The surface that the binder covers on PurS, a subunit of bacterial phosphoribosylformylglycinamidine synthase, is formed by a beta strand, a neighboring helix and a bit of loop. The binder is a nanobody, numbered sequentially along its chain, as is the target. All structures and binding outcomes here come from computer prediction, and none has been measured.

Target sequence: MKARVEVMLKAGVLDPQGEAVRAALGSLGFAGVNGVRQGKVIELDLAETDAASAEATVRQMCEKLLANTVIESYRISLS

Starting nanobody: EVQLVESGGGLVEAGGSLRLSCVASGLPFSLFSMAWFRQVPGQEREFVSHISSTGGRIYYADSVKGRFTISRDNAKNAMYLQMNELKPDDTAVYYCAATRFILNEVDHPERYQFWGQGTQVTVSS

Backbone model:
Amino acid sequence: MKARVEVMLKAGVLDPQGEAVRAALGSLGFAGVNGVRQGKVIELDLAETDAASAEATVRQMCEKLLANTVIESYRISLS
Amino acid sequence: EVQLVESGGGLVEAGGSLRLSCVASGLPFSLFSMAWFRQVPGQEREFVSHISSTGGRIYYADSVKGRFTISRDNAKNAMYLQMNELKPDDTAVYYCAATRFILNEVDHPERYQFWGQGTQVTVSS
């Protein structure tokens, strides 16, 4: 089955890359951009076929590697 | 059209009990995680409880743990909140919320996709 993991910085966590993108967009003439926040999408192709087992395993992957849960949040979709 | 409809609110004396219901339509309920939030006017919504789509993962706010019990009946497209030993501090509008996503942080209202209109719970001293 497949898992889609979306990882974003938590609310209130500074995003220097997002700020750099905001500033660059302004320099390119795109007015009205008040903020930019970036994240990552990780798509996993899993051998597991049981949704409950897949959820438990992907949560552990996120906690151990895919996200820094001190400063990032994640959400998982299974398909 | 997705609709979440809460019911079961009312006026109750401190120490009493209430059972809230949330009935969902317009979504595949068994695929959705569900939560209860509550709000006092002029304050932000406060997390109460969360239940995963299968019921296998359940979370409670510390302030309600041991007194409130969340449950769901996927055959009836319904979620419930049994509230026991009610306190005046539990007085609020209680909202049903839903998300299709598996979340690591369940207590943030902005992470939920659909909301009910709320049911008033008033606990008198």

At the start, the binder's CDR3 loop follows the target's strand. Binder Phe101 rests against target Arg75. Binder Ile102 touches target Glu55, Ile76 and Leu78, and shares a backbone hydrogen bond with Ile76. The backbone of binder Leu103 bonds to target Arg59, while binder Asn104 and Arg111 bond to the backbone of target Tyr74. Salt bridges join binder Glu105 to target Lys10, and Arg57, in the binder's CDR2, to Glu55 on the target's helix.

Each step makes one or more swaps in the binder and is compared with the current lead, the best design up to that point.

We begin with Tyr59Arg in CDR2. In a word, the prediction is neutral, and the starting design stays the lead. The binder's tyrosine only grazes the target's own Arg59. The variant cannot be placed on the target with confidence, so its contacts offer no explanation for the tie.

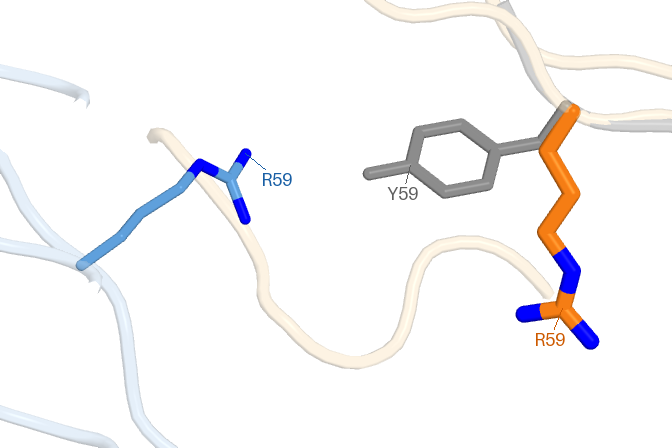
Binder swap Tyr59Arg near target Arg59, with the old side chain in gray, the new one in orange and the target in blue. The close-ups each come from a single predicted structure, whose polar contacts are dashed; the text goes by what most predictions agree on, which may be fewer bonds.

The next step combines Phe101Tyr, Leu103Phe and Glu105Asp in CDR3. According to the prediction, this variant binds worse than the current lead, and it is dropped. The original residues engage target Arg75, Arg59, Lys10 and Ser73, but the variant has no reliable placement. An added hydroxyl, a bulkier side chain and a shorter acid arrive together, so we cannot assign the blame.

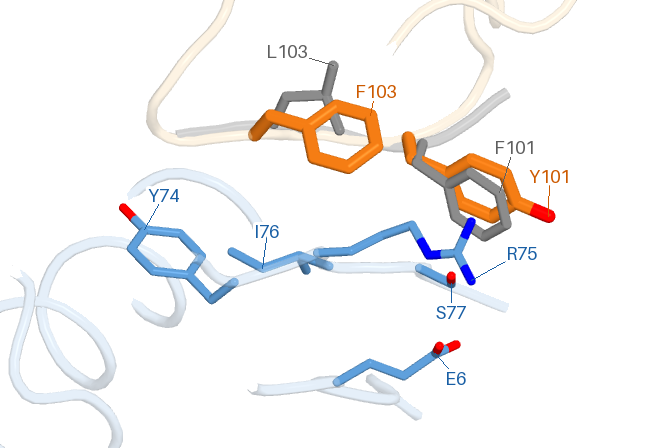
Phe101Tyr and Leu103Phe beside target Glu6 and the strand from Tyr74 to Ser77.

Taken on its own, Glu105Gln appears to disfavor predicted binding, so the glutamate stays. Glutamine has nearly the same shape but no charge, and it cannot form the salt bridge with target Lys10. That is a plausible cause, although the variant's position is too uncertain to confirm it.

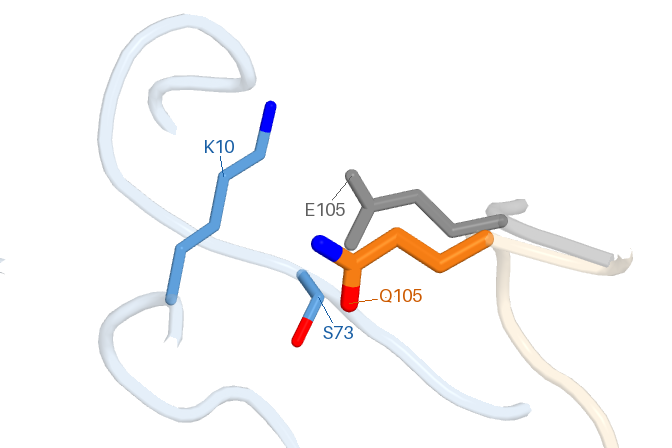
Glu105Gln near target Lys10 and Ser73, with the variant overlaid on the earlier design's pose.

For Pro28Thr in CDR1, the one-word forecast is better, and this variant becomes the current lead. Neither residue keeps a steady hold on the target. Elsewhere, binder Ile102 gains contact with target Arg59, and binder Arg57 loses its salt bridge to target Glu55. Removing proline's backbone constraint may let the loops settle differently, but the contacts do not really explain the gain.

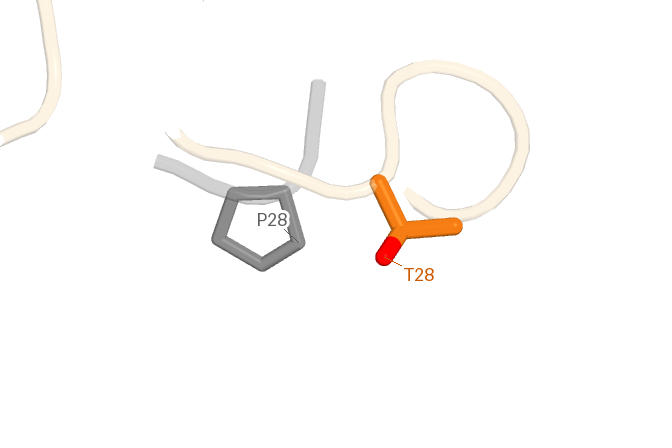
Pro28Thr, with no target residue near enough to draw.

Now take Phe101Trp, Asn104Phe and Glu105His together. The prediction has this variant binding far worse than the current lead, and it is set aside. No dependable complex emerges. Phenylalanine cannot supply the asparagine's hydrogen bond to the backbone of target Tyr74, histidine lacks the negative charge that pairs with target Lys10, and tryptophan adds bulk by target Arg75 and Ser77. This step cannot separate those effects.

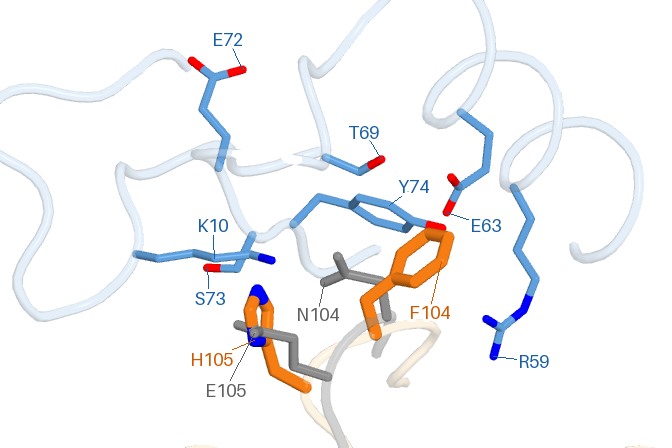
Asn104Phe and Glu105His overlaid on the earlier design's pose, near target Lys10, Thr69, Ser73 and Tyr74.

By itself, Gly56Val in CDR2 appears neutral for predicted binding and is not adopted. Neither glycine nor valine makes lasting contact with the target here, so the added hydrophobic surface seems to go unused.

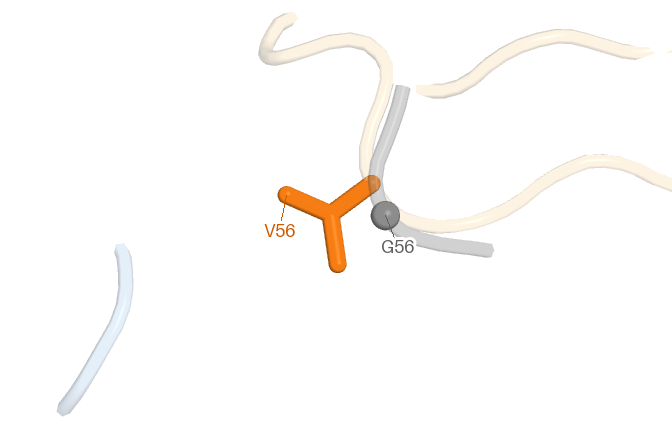
Gly56Val, with no target residue in drawing range.

Phe101Trp, now alone, can be summed up as neutral in the prediction, and the lead keeps phenylalanine. The larger ring holds on to target Arg75 and Ser77 and also reaches Glu6 and Ile76. The salt bridge from binder Arg57 to target Glu55 returns, and binder Asn104 gains a backbone bond to target Tyr74, while binder Ile102 loses target Arg59. More contact need not mean a better design. The tie also suggests that tryptophan alone does not account for the earlier triple swap's loss.

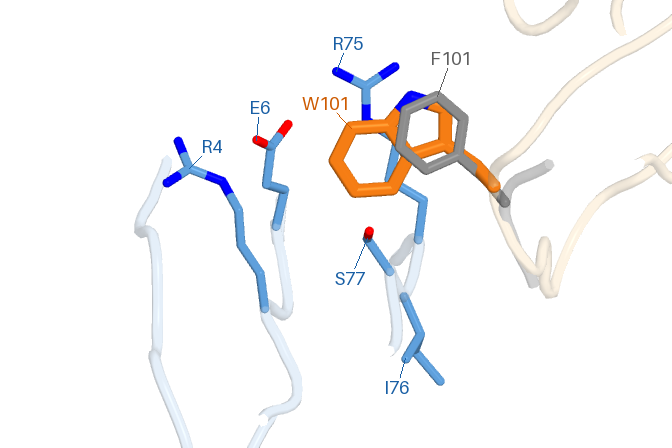
Phe101Trp among target Arg4, Glu6, Arg75, Ile76 and Ser77.

The Asn104Ser variant is predicted to bind about as well as the current lead, which stays in place. Serine gives up contact with target Ser73 but preserves the hydrogen bond to the backbone of Tyr74, and the two main chains now bond there as well. Binder Arg111 moves its hydrogen bond from Tyr74 to Ser73. Either of these compact polar residues seems able to do the job.

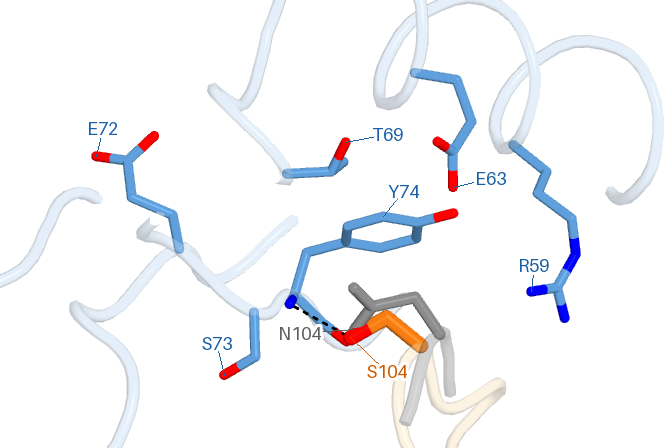
Asn104Ser near target Thr69, Glu72, Ser73 and Tyr74.

Taken as a set, Leu31Arg, Gly56Val and Asn104Ser appear to favor predicted binding, and all three enter the new lead. Binder Arg31, in CDR1, has no steady target contact, just like the leucine before it. Binder Val56 and Thr54 now lean on Ala52 of the target's helix, a small nonpolar surface that suits their methyl groups. Binder Ser104 bonds to target Tyr74 as in the previous step, and binder Arg111 loses its bond there. Two of these swaps are neutral singly and Leu31Arg is untested alone, so the credit belongs to the combination.

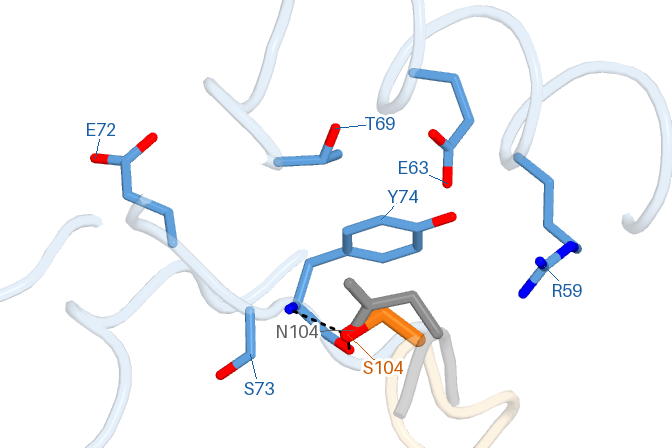
Asn104Ser in the triple variant, near target Thr69, Glu72, Ser73 and Tyr74.

The computed verdict on Ile102Arg is far worse, and isoleucine stays. It nestles between helix and strand, against target Glu55, Arg59, Ile76 and Leu78. With arginine, the binder cannot be positioned with any assurance. A long, charged side chain is probably ill suited to this partly hydrophobic groove, which already has an arginine on its rim.

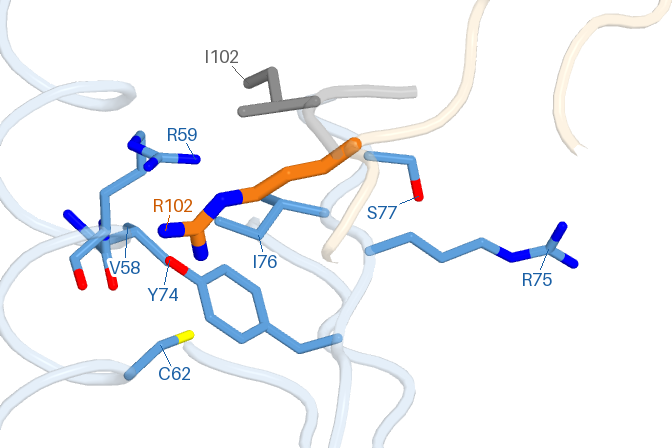
Ile102Arg overlaid on the earlier design's pose, near target Val58, Arg59, Cys62 and Ile76.

According to the prediction, Ser104Leu binds far worse than the current lead, so it is discarded. Leucine touches target Thr69, Ser73 and Tyr74, yet the hydrogen bonds to Tyr74 are gone, including the one between main chains. Next door, binder Glu105 trades its packing against target Ser73 for a hydrogen bond. Nonpolar bulk apparently cannot replace close polar pairing with the strand.

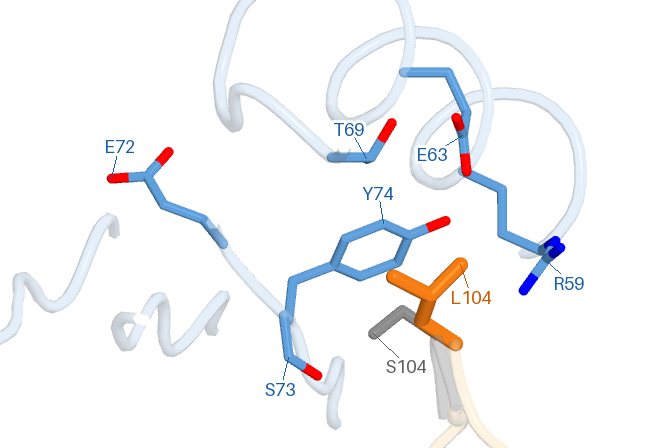
Ser104Leu near target Thr69, Glu72, Ser73 and Tyr74.

On its own, Ile102Val appears to weaken predicted binding and is not kept. Valine retains the backbone bond to target Ile76 and the contacts with Glu55 and Arg59 but, one carbon shorter, no longer reaches Leu78. Binder Thr54 also slips off target Ala52. The groove seems to reward being filled.

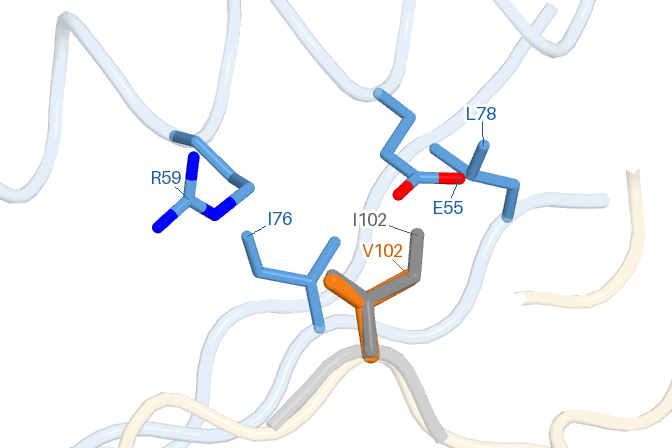
Ile102Val among target Glu55, Arg59, Ile76 and Leu78.

In a word, Glu105Lys is predicted to be worse, and the lead is unchanged. In this lead the glutamate lies against target Ser73, without a steady salt bridge. Lysine loses that contact and only brushes target Lys10, which carries the same charge. Together with the glutamine result, this suggests that a negative charge suits the spot even when the bridge is not firmly formed.

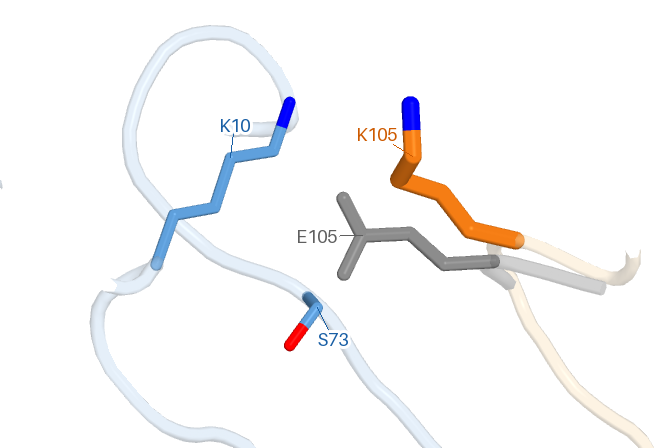
Glu105Lys near target Lys10 and Ser73.

The Leu103Ser variant is expected to bind far worse than the current lead, and leucine stays. Serine touches target Arg75, but the hydrogen bond from the binder's backbone to target Arg59 disappears. Since serine has the same backbone atoms, we infer that the leucine side chain helps hold the loop in the shape this bond requires.

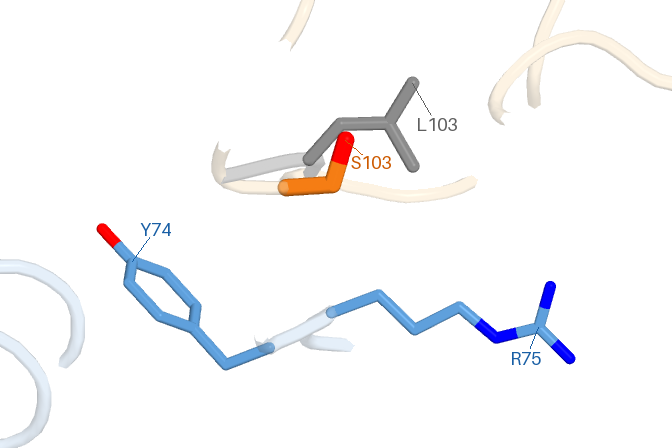
Leu103Ser beside target Tyr74 and Arg75.

Considered alone, Ser104Ala appears to disfavor predicted binding, so serine is retained. Alanine still touches target Tyr74 and keeps the bond between main chains, but it has no hydroxyl to bond to that residue's backbone. Binder Glu105 also loses contact with target Ser73. Small size is apparently not enough, since serine and asparagine both offer a hydrogen-bonding group.

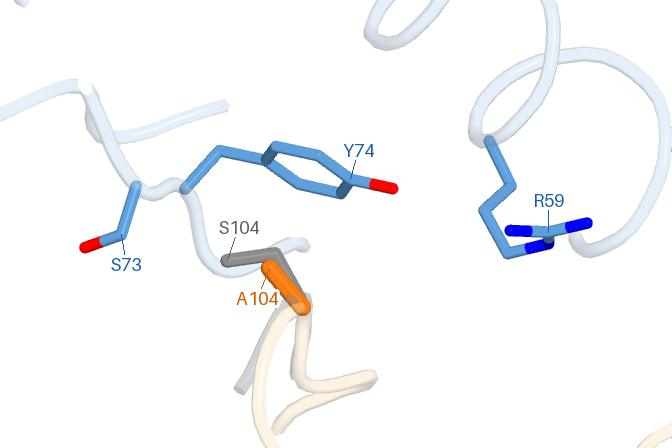
Ser104Ala near target Arg59, Ser73 and Tyr74.

For Phe101Leu, the prediction comes down to worse, and the ring stays. Phenylalanine lies against target Arg75 and Ser77, whereas leucine merely skims these residues and Ile76. Binder Leu103 and Arg111 now touch Arg75, the latter bringing like charges together, and binder Thr54 leaves target Ala52. Since tryptophan is tolerated, a flat aromatic face is probably what suits this arginine.

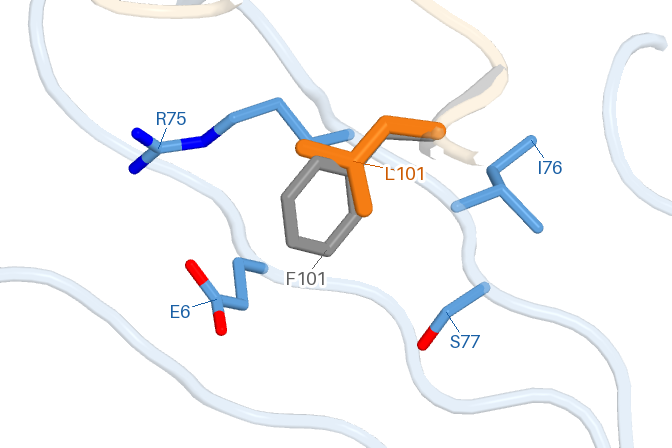
Phe101Leu near target Glu6, Arg75, Ile76 and Ser77.

According to the prediction, Arg57Gly in CDR2 binds better than the current lead, and it takes over. The binder's arginine presses against target Arg59, positive charge beside positive charge, with no salt bridge to Glu55 in compensation. Glycine removes that pairing, and its backbone hydrogen-bonds to target Glu55. Binder Val56 also reaches Glu55, and binder Arg111 regains the backbone of target Tyr74, though binder Phe101 loses target Ser77 and binder Ile102 loses target Arg59. Less repulsion and a closer approach to the helix are the likely benefits.

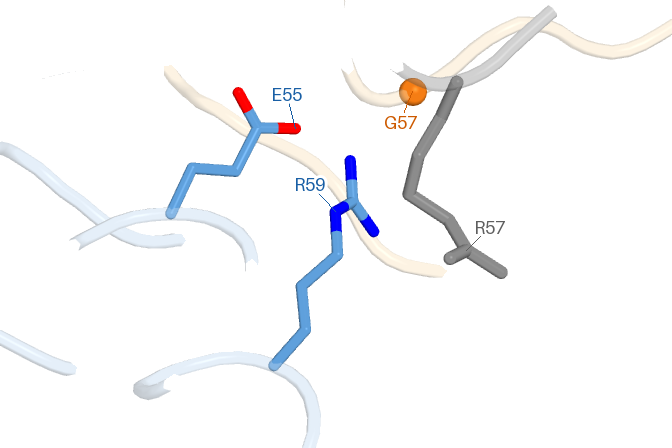
Arg57Gly near target Glu55 and Arg59.

Taken together, Ser52Arg, Phe101Tyr and Arg111Asp appear to disfavor predicted binding, and none is carried forward. Binder Tyr101 contacts target Arg75 and Ser77, while binder Asp111 forms a salt bridge with Arg75 in place of the old bond to Tyr74. In CDR2, however, binder Arg52 gives up serine's hydrogen bond to target Glu55 and sits near the like charge of target Arg59. Binder Thr54 loses target Ala51, Ala52 and Glu55. Disruption along the helix may outweigh the new salt bridge, but no single swap is isolated.

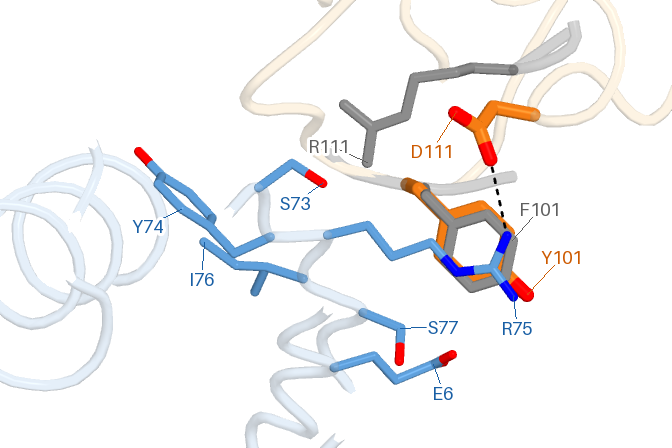
Phe101Tyr and Arg111Asp near target Glu6 and the strand from Ser73 to Ser77.

The best design overall carries Pro28Thr, Leu31Arg, Gly56Val, Arg57Gly and Asn104Ser. It is predicted to bind far better than the starting nanobody, and its interface is modelled with confidence.

Final nanobody: EVQLVESGGGLVEAGGSLRLSCVASGLTFSRFSMAWFRQVPGQEREFVSHISSTGVGIYYADSVKGRFTISRDNAKNAMYLQMNELKPDDTAVYYCAATRFILSEVDHPERYQFWGQGTQVTVSS

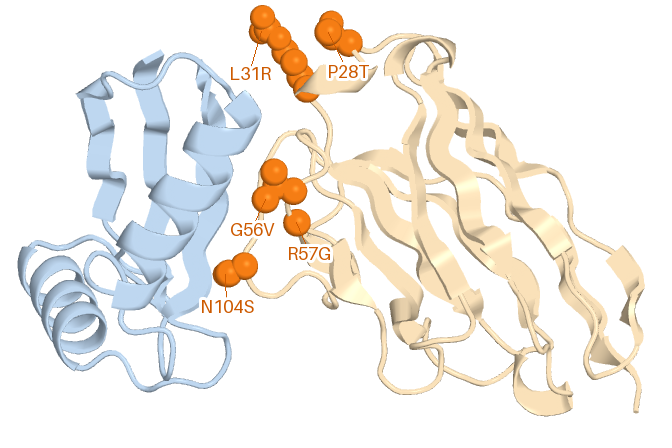
The whole final complex, with the target in pale blue, the binder in pale orange and the side chains that differ from the start as orange spheres.

What, then, does this target want? Along its strand, the predictions favor a CDR3 that combines backbone hydrogen bonds with well-matched side chains. Binder position 101 calls for an aromatic ring against target Arg75, and 102 for an isoleucine that reaches target Leu78. Leucine at 103 seems to support the backbone bond to target Arg59. Position 104 needs a compact hydrogen-bonding residue, serine or asparagine, for the backbone of target Tyr74, and 105 does best as glutamate near target Lys10.

Along the helix, the predictions favor a CDR2 of small, uncharged residues. Binder Ser52, Thr54 and the backbone of Gly57 hydrogen-bond to target Glu55, Thr54 and Val56 cover target Ala52, and binder Tyr59 bonds to target Arg59. The CDR1 swaps accompany predicted gains without any steady target contact, so they yield no clear rule.

The predictions argue against crowding target Arg59 or Lys10 with positive charge, shrinking the binder's hydrophobic residues at 101 to 103, charging position 102, and making position 104 nonpolar, especially with a bulky side chain.